Designing a minibinder against an Aminobacter DUF982 protein

How can one small protein complement a surface that is both greasy and charged? This site on a DUF982 domain-containing protein from Aminobacter mixes aromatic and aliphatic side chains with acids and bases, spread over helices and a loop. Covering it means burying nonpolar surface without stranding a charge.

Target sequence: MMWFWPPVQVRVIANAGHTYEVKSVEVAVEQMETWPLPETGKRGPKWRKAYKLCFDALEGMAEANDAGKAFEAAAKEAGVLRNIAP

Starting binder, 94 residues: DDDDDDDDDDELFDEVFELQDEFRRRANNFRRRRGDGDNAAIKRRFKEAKDEFVRALRSSPAYRRAKRKGRDPARIERAFIFFFRRLFKRLLDD

Here is the predicted structure of the unmutated complex.
């Protein structure tokens, strides 16, 4: 498991009332794959960057925390980022 | 002082994402027509698509450029396979 901090809170796609705390690069990839496609039919630029950085981190070519930041931006782009504070 | 490495990676990952979208459309269309019981046919189509995508990637200018620069282009192929296996497993679990 490649952990990052801070954790990123996202909504569960099947039930928008549920929140999932994402703390690892592996789980971040799993979550990004569940998100619905935009109306364009293509993943947005933040999703694409996050996927690239997550895979690079798993390969030892990028830092896990940079992948976590990119994942958070992708979650915001996809409309699944859960605001935790305050 | 300017380095185009990010542009090369972006081109390669754009190819991954285009092929992912094509695979998803094929898988959804096939499942919708056949119902949920024909996993062997889905597996064959996944393998065909994977082989097709690897060939297309290896022919791309961005892949050849990265290889000439001494980068590890097999990493991008592993990304293709990693992503397709996960999407395929998700389809089968449904």
């Amino acid at each position: 498991m490649m952990w990052f901090w801070p954790p990123v809170q996202v909504r569960v796609i099947a039930n928008a009332g549920h929140t999932y705390e994402v703390k690892s690069v592996e789980v971040a990839v799993e979550q990004m794959e569940t998100w619905p496609l935009p109306e364009t039919g293509k993943r947005g630029p933040k999703w694409r960057k996050a996927y690239k950085l997550c895979f690079d981190a798993l390969e030892g070519m990028a830092e896990a925390n940079d992948a976590g930041k990119a994942f958070e931006a992708a979650a915001k782009e996809a409309g699944v980022l859960r605001n935790i504070a305050p | 002082d300017d380095d185009d490495d990010d542009d090369d990676d972006d081109e390669l990952f754009d190819e991954v994402f285009e092929l992912q979208d094509e695979f998803r459309r094929r898988a959804n269309n096939f499942r919708r027509r056949r119902g949920d019981g024909d996993n062997a046919a889905i597996k064959r189509r996944f393998k065909e698509a994977k082989d097709e995508f690897v060939r297309a990637l290896r022919s791309s200018p961005a892949y050849r450029r990265a290889k000439r620069k001494g980068r590890d282009p097999a990493r991008i192929e592993r990304a293709f396979i990693f992503f397709f296996r996960r999407l395929f497993k998700r389809l089968l679990d449904d």

The binder meets the target with helices 1 and 4. Every structure and verdict here comes from computation, with no experiment behind it. Each trial makes substitutions in the binder and is compared with the parent sequence, the best design so far.

What does Asp10→Ser do in helix 1? The score is essentially unchanged, and the parent sequence stays. Both side chains only graze target Lys52. The neighbouring binder Asp9 loses its salt bridge to that lysine, apparently at little cost.

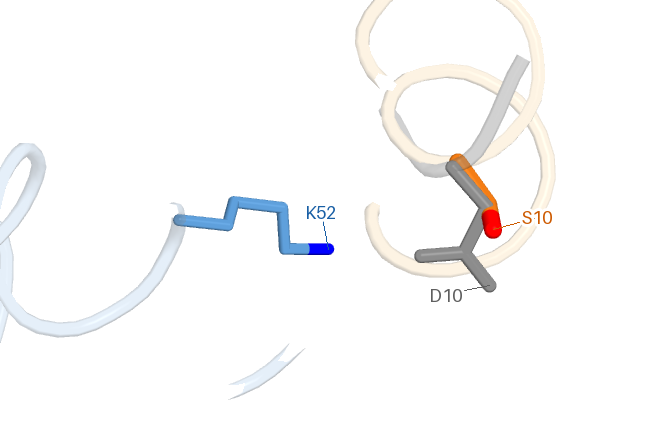
Asp10→Ser beside target Lys52, with the old side chain gray, the new one orange and the target blue. Here and below, any dashes link polar atoms that lie close in one sampled model; a bond that most other predictions lack is treated as absent in the text.

How does Phe13→Ile + Gln20→Met + Phe83→Pro + Arg86→Gly fare? It is inferior by the score and is dropped. No reliable complex is predicted. In the parent sequence, Phe83 rests against target Glu33 and Tyr51, while Arg86 pairs with Glu33. Proline and glycine both tend to weaken helices, so helix 4 may suffer, but the four effects cannot be separated.

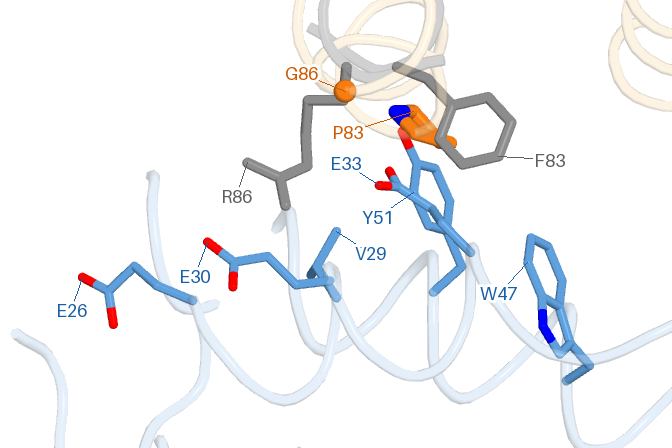
Arg86→Gly and Phe83→Pro laid onto the earlier pose, near target Glu33, Trp47 and Tyr51.

And Gln20→Met alone? It is expected to help and enters the parent sequence. Glutamine brushes target Trp47, whereas methionine makes no consistent contact in this model, so the contacts leave the gain unexplained.

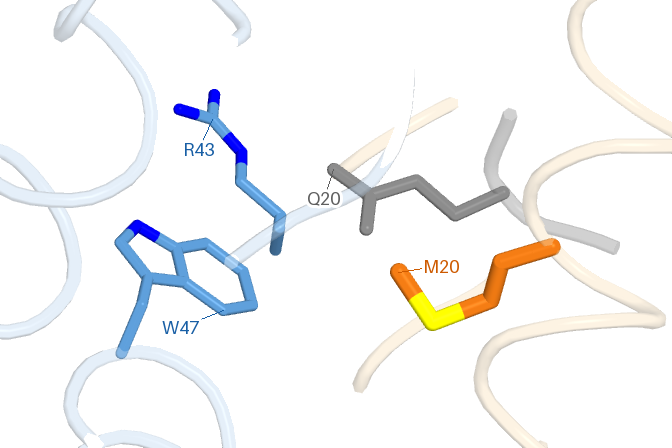
Gln20→Met with target Arg43 and Trp47.

What follows from reversing a helix 1 charge with Arg24→Glu? The variant is superior by the score and is kept. Arginine only skims target Leu37, while glutamate lies against it and forms a salt bridge with target Arg43. Offering an acid to this basic loop residue plausibly explains the gain. Binder Met20 also settles onto target Trp47 and Tyr51, although binder Asp14 loses its bridge to Arg48.

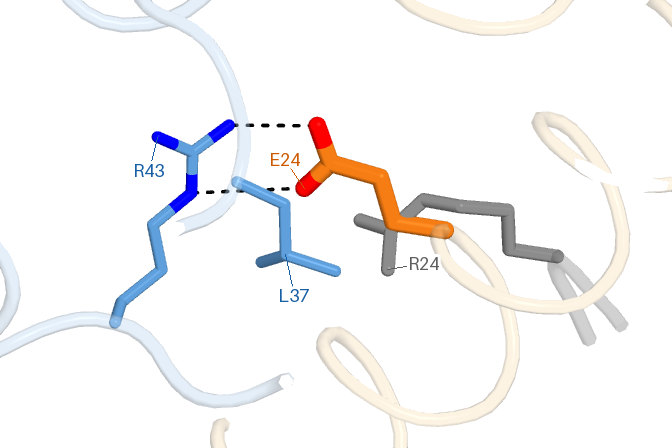
Arg24→Glu with target Leu37 and Arg43.

What about the same reversal next door, Arg25→Glu? This is expected to hurt badly, and it is discarded. Arg25 touches target Gly41 and hydrogen-bonds to its backbone. Glutamate cannot donate that bond and finds no steady contact of its own, so the likely cost is losing a hold on the loop with nothing in its place.

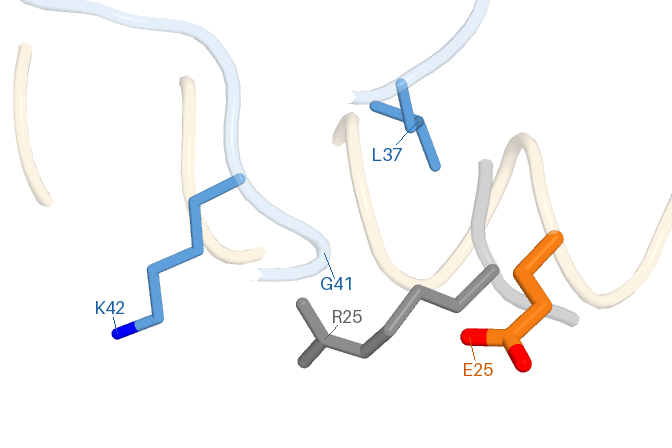
Arg25→Glu with target Leu37, Gly41 and Lys42.

Where does Asp5→Arg + Ala79→Leu lead? The pair is expected to help, and both are carried forward. Position 5 has no lasting target contact before or after. On helix 4, Ala79 reaches only target Phe55, but leucine spans Tyr51 and Phe55, and binder Arg78 now leans on Phe55 too. Fuller coverage of these rings is the likelier cause, though neither substitution is tested alone.

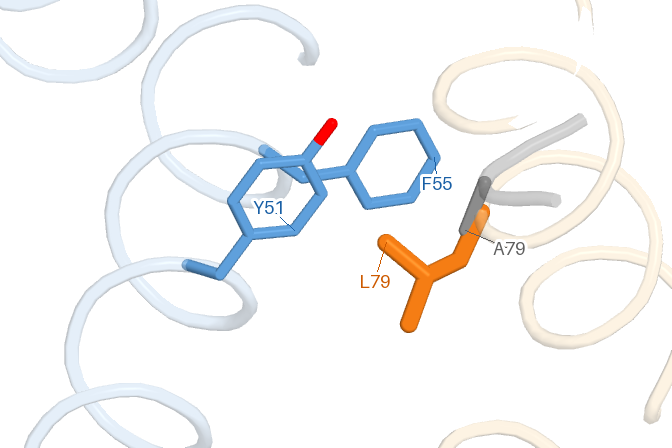
Ala79→Leu with target Tyr51 and Phe55.

Does Ala62→Pro in helix 3 matter? It leaves the score about level and is not adopted. Neither residue engages the target, and the loss of a contact between binder Arg75 and target Met61 has little apparent effect.

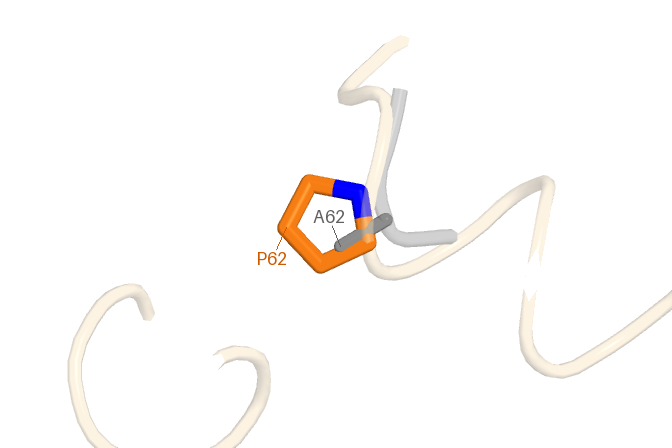
Ala62→Pro, with no target residue close enough to draw.

What comes of Phe13→Ile + Arg25→Leu + Arg75→Ser + Arg86→Gly? Superior by the score, this becomes the parent sequence. Ile13 preserves the contact with target Lys52. Leu25 trades the hydrogen bond to Gly41 for nonpolar contact with target Leu37, so that bond is evidently replaceable. Ser75 removes a positive charge near target Lys52, which may relieve repulsion. Gly86 gives up a salt bridge to Glu33, and binder Phe83 gains contact with Trp47. No single substitution can take the credit. Still, three from the second trial are now accepted, leaving Pro83 as the main suspect there.

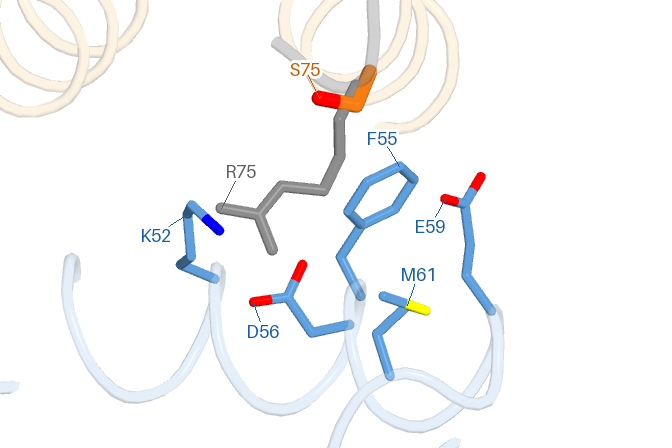
Arg75→Ser with target Lys52, Phe55, Asp56, Glu59 and Met61.

What happens when Glu18→Asp + Leu25→Val shortens two helix 1 side chains? The pair is expected to hurt and is set aside. Glu18 bridges target Lys42 and Arg48, but aspartate reaches only Arg48. Valine merely grazes Leu37, and binder Met20 slips off Trp47. Both substitutions preserve chemical character, which suggests that reach matters at one position or both.

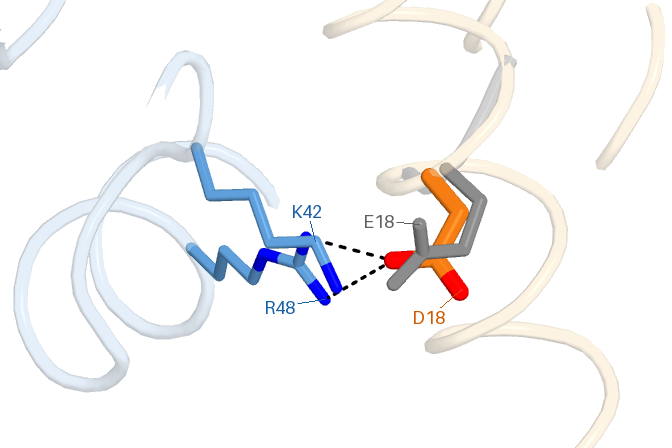
Glu18→Asp with target Lys42 and Arg48.

How does helix 4 respond to Arg78→Ser + Phe82→Asn + Phe83→Tyr + Arg90→Pro? The design is far inferior by the score and goes no further. The prediction yields no dependable pose. In the parent sequence, Arg78 and Arg90 pair with target Glu59 and Glu33, Phe82 covers Val29, Tyr51, Phe55 and Leu58, and Phe83 meets Trp47 and Tyr51. Lost charges, added polarity and a proline could each contribute.

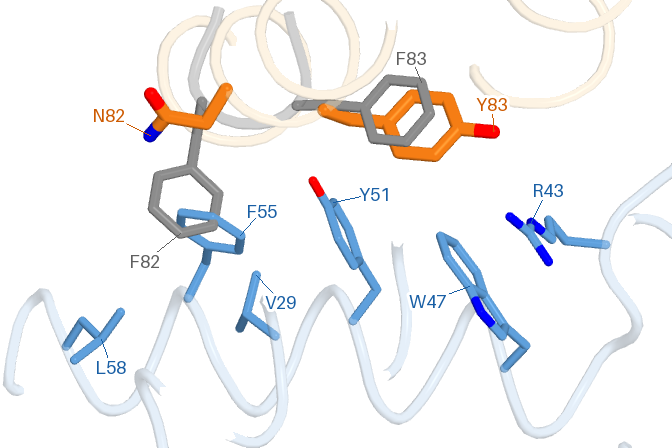
Phe82→Asn and Phe83→Tyr with target Val29, Trp47, Tyr51, Phe55 and Leu58.

What is the effect of Asn29→Asp + Pro73→Thr, in helices 1 and 4? The result is superior by the score, so both join the parent sequence. Neither position holds a target contact before or after. An effect on the binder's own fold is possible, but the contacts offer no explanation.

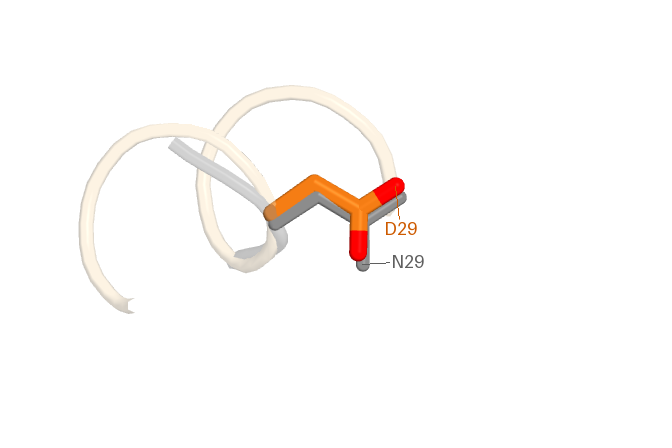
Asn29→Asp, with no target residue within drawing range.

What if Leu79→Asn places a polar side chain of similar size on helix 4? It is expected to hurt severely, and leucine stays. Asparagine keeps target Phe55 but loses Tyr51. Binder Arg78 also leaves Phe55, and binder Phe82 leaves Tyr51 and Leu58. This lone substitution suggests that a nonpolar residue at 79 supports its neighbours' packing as well as its own.

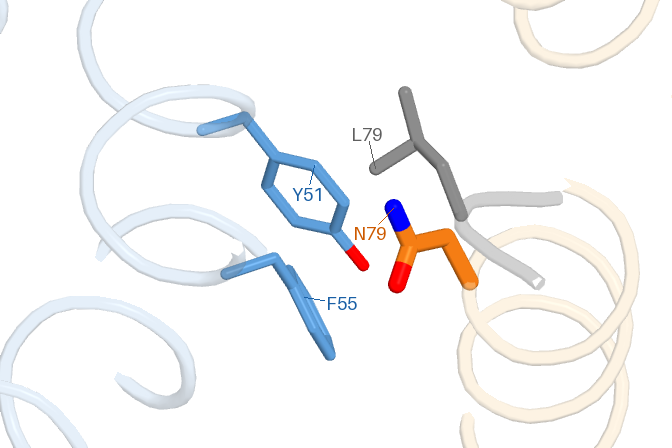
Leu79→Asn with target Tyr51 and Phe55.

How does Phe17→Tyr + Asp21→Glu + Glu24→Val + Gly86→Lys compare? It is markedly inferior by the score and is rejected. No trustworthy pose emerges. The parent sequence nests Phe17 among target Trp47, Arg48, Tyr51 and Lys52, while Asp21 pairs with Arg48 and hydrogen-bonds to the Arg43 backbone. An added hydroxyl or a longer acid might disturb that fit, and Val24 cannot bridge to Arg43, but the blame cannot be apportioned.

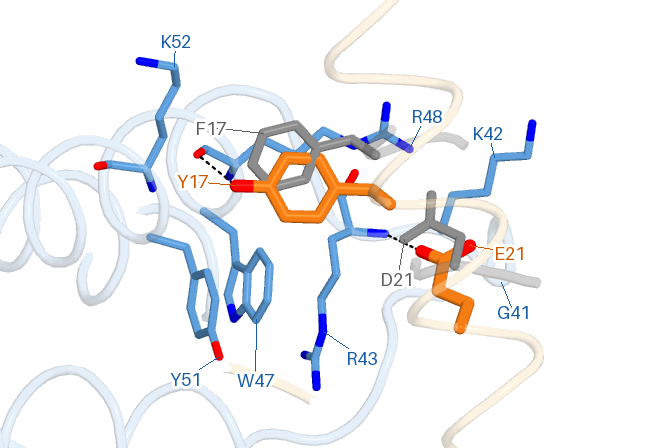
Phe17→Tyr and Asp21→Glu with target Arg43, Trp47, Arg48, Tyr51 and Lys52.

What do two larger rings bring, in Phe17→Trp + Leu79→Trp? They are expected to hurt greatly, and neither is retained. Trp79 adds contact with target Lys52, but Trp17 and binder Ile13 both lose it. Binder Glu18 parts from Arg48, and Met20 from Trp47. The extra bulk probably displaces helix 1, despite a new hydrogen bond from binder Arg90 to the target Glu33 backbone.

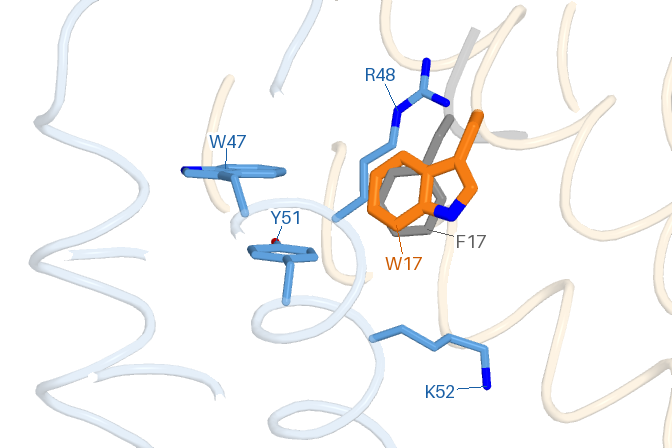
Phe17→Trp with target Trp47, Arg48, Tyr51 and Lys52.

And going mostly smaller, with Asp14→Asn + Phe17→Val + Glu24→Val + Leu79→Ala? By the score this is far inferior, so the parent sequence stands. The complex cannot be modelled with confidence. Asp14 only brushes target Arg48, but the other substitutions shrink two central nonpolar residues and remove the acid paired with Arg43. Together they likely leave too little to hold the pose.

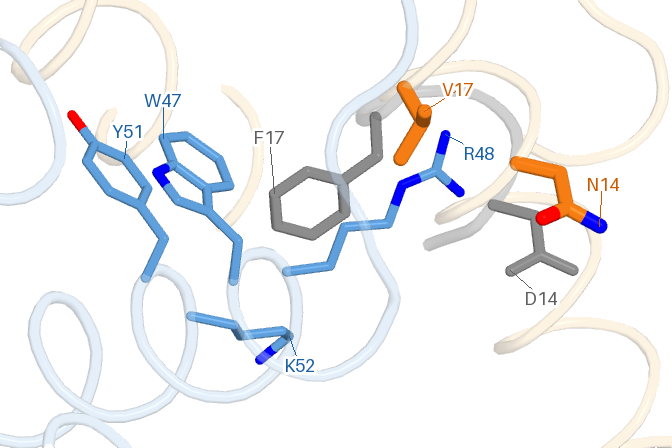
Phe17→Val and Asp14→Asn laid onto the earlier pose, near target Trp47, Arg48, Tyr51 and Lys52.

What does Glu18→Val + Leu25→Phe + Phe82→Tyr + Arg90→Gln deliver? It is expected to hurt and is not kept. Phe25 still meets target Leu37, and Tyr82 retains its predecessor's partners. However, Val18 loses the bridges to Lys42 and Arg48, and Gln90 exchanges the Glu33 salt bridge for a backbone hydrogen bond. Lost charge pairing is a plausible cause, though a buried hydroxyl on Tyr82 could also cost something.

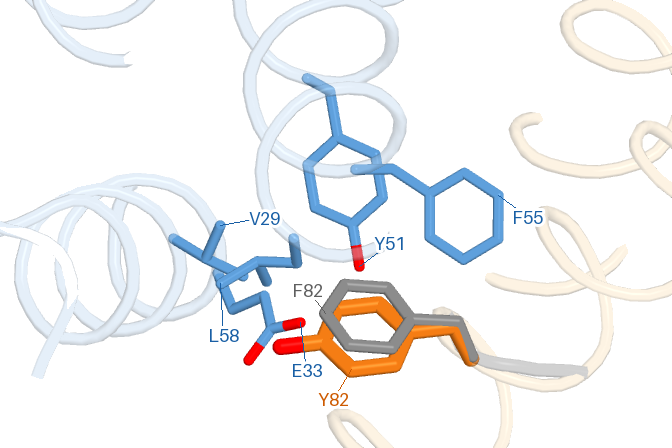
Phe82→Tyr with target Val29, Glu33, Tyr51, Phe55 and Leu58.

The best design is therefore the one accepted with Asn29→Asp + Pro73→Thr. It is far superior to the start by the score, with a confidently predicted interface.

Final sequence: DDDDRDDDDDELIDEVFELMDEFELRANDFRRRRGDGDNAAIKRRFKEAKDEFVRALRSSPAYRRAKRKGRDTASIERLFIFFFRGLFKRLLDD

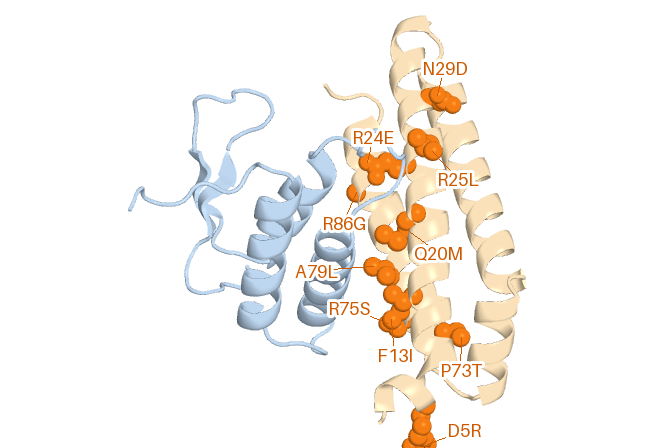
The final complex, with the target pale blue, the binder pale orange and side chains that differ from the start as orange spheres.

What, then, does this target want? The predictions favor a closely fitted nonpolar core over target Trp47, Tyr51, Phe55 and Leu58, supplied by binder Phe17, Met20, Leu79, Phe82 and Phe83. At its edges, binder Ile13 lies against target Lys52, and Leu25 against Leu37.

Around that core, they favor opposite charges with enough reach. Binder Glu18, Asp21 and Glu24 serve the basic cluster of target Lys42, Arg43 and Arg48, while binder Arg78 and Arg90 meet target Glu59 and Glu33. Placement counts, since glutamate is expected to help at position 24 and hurt badly at 25.

The clearest things to avoid are that acid at 25 and a polar residue such as asparagine at 79. With less certainty, because the substitutions come in groups, the predictions also disfavor resizing Phe17, putting tryptophan at 79, shortening or removing the acid at 18, and placing proline in the binding stretch of helix 4.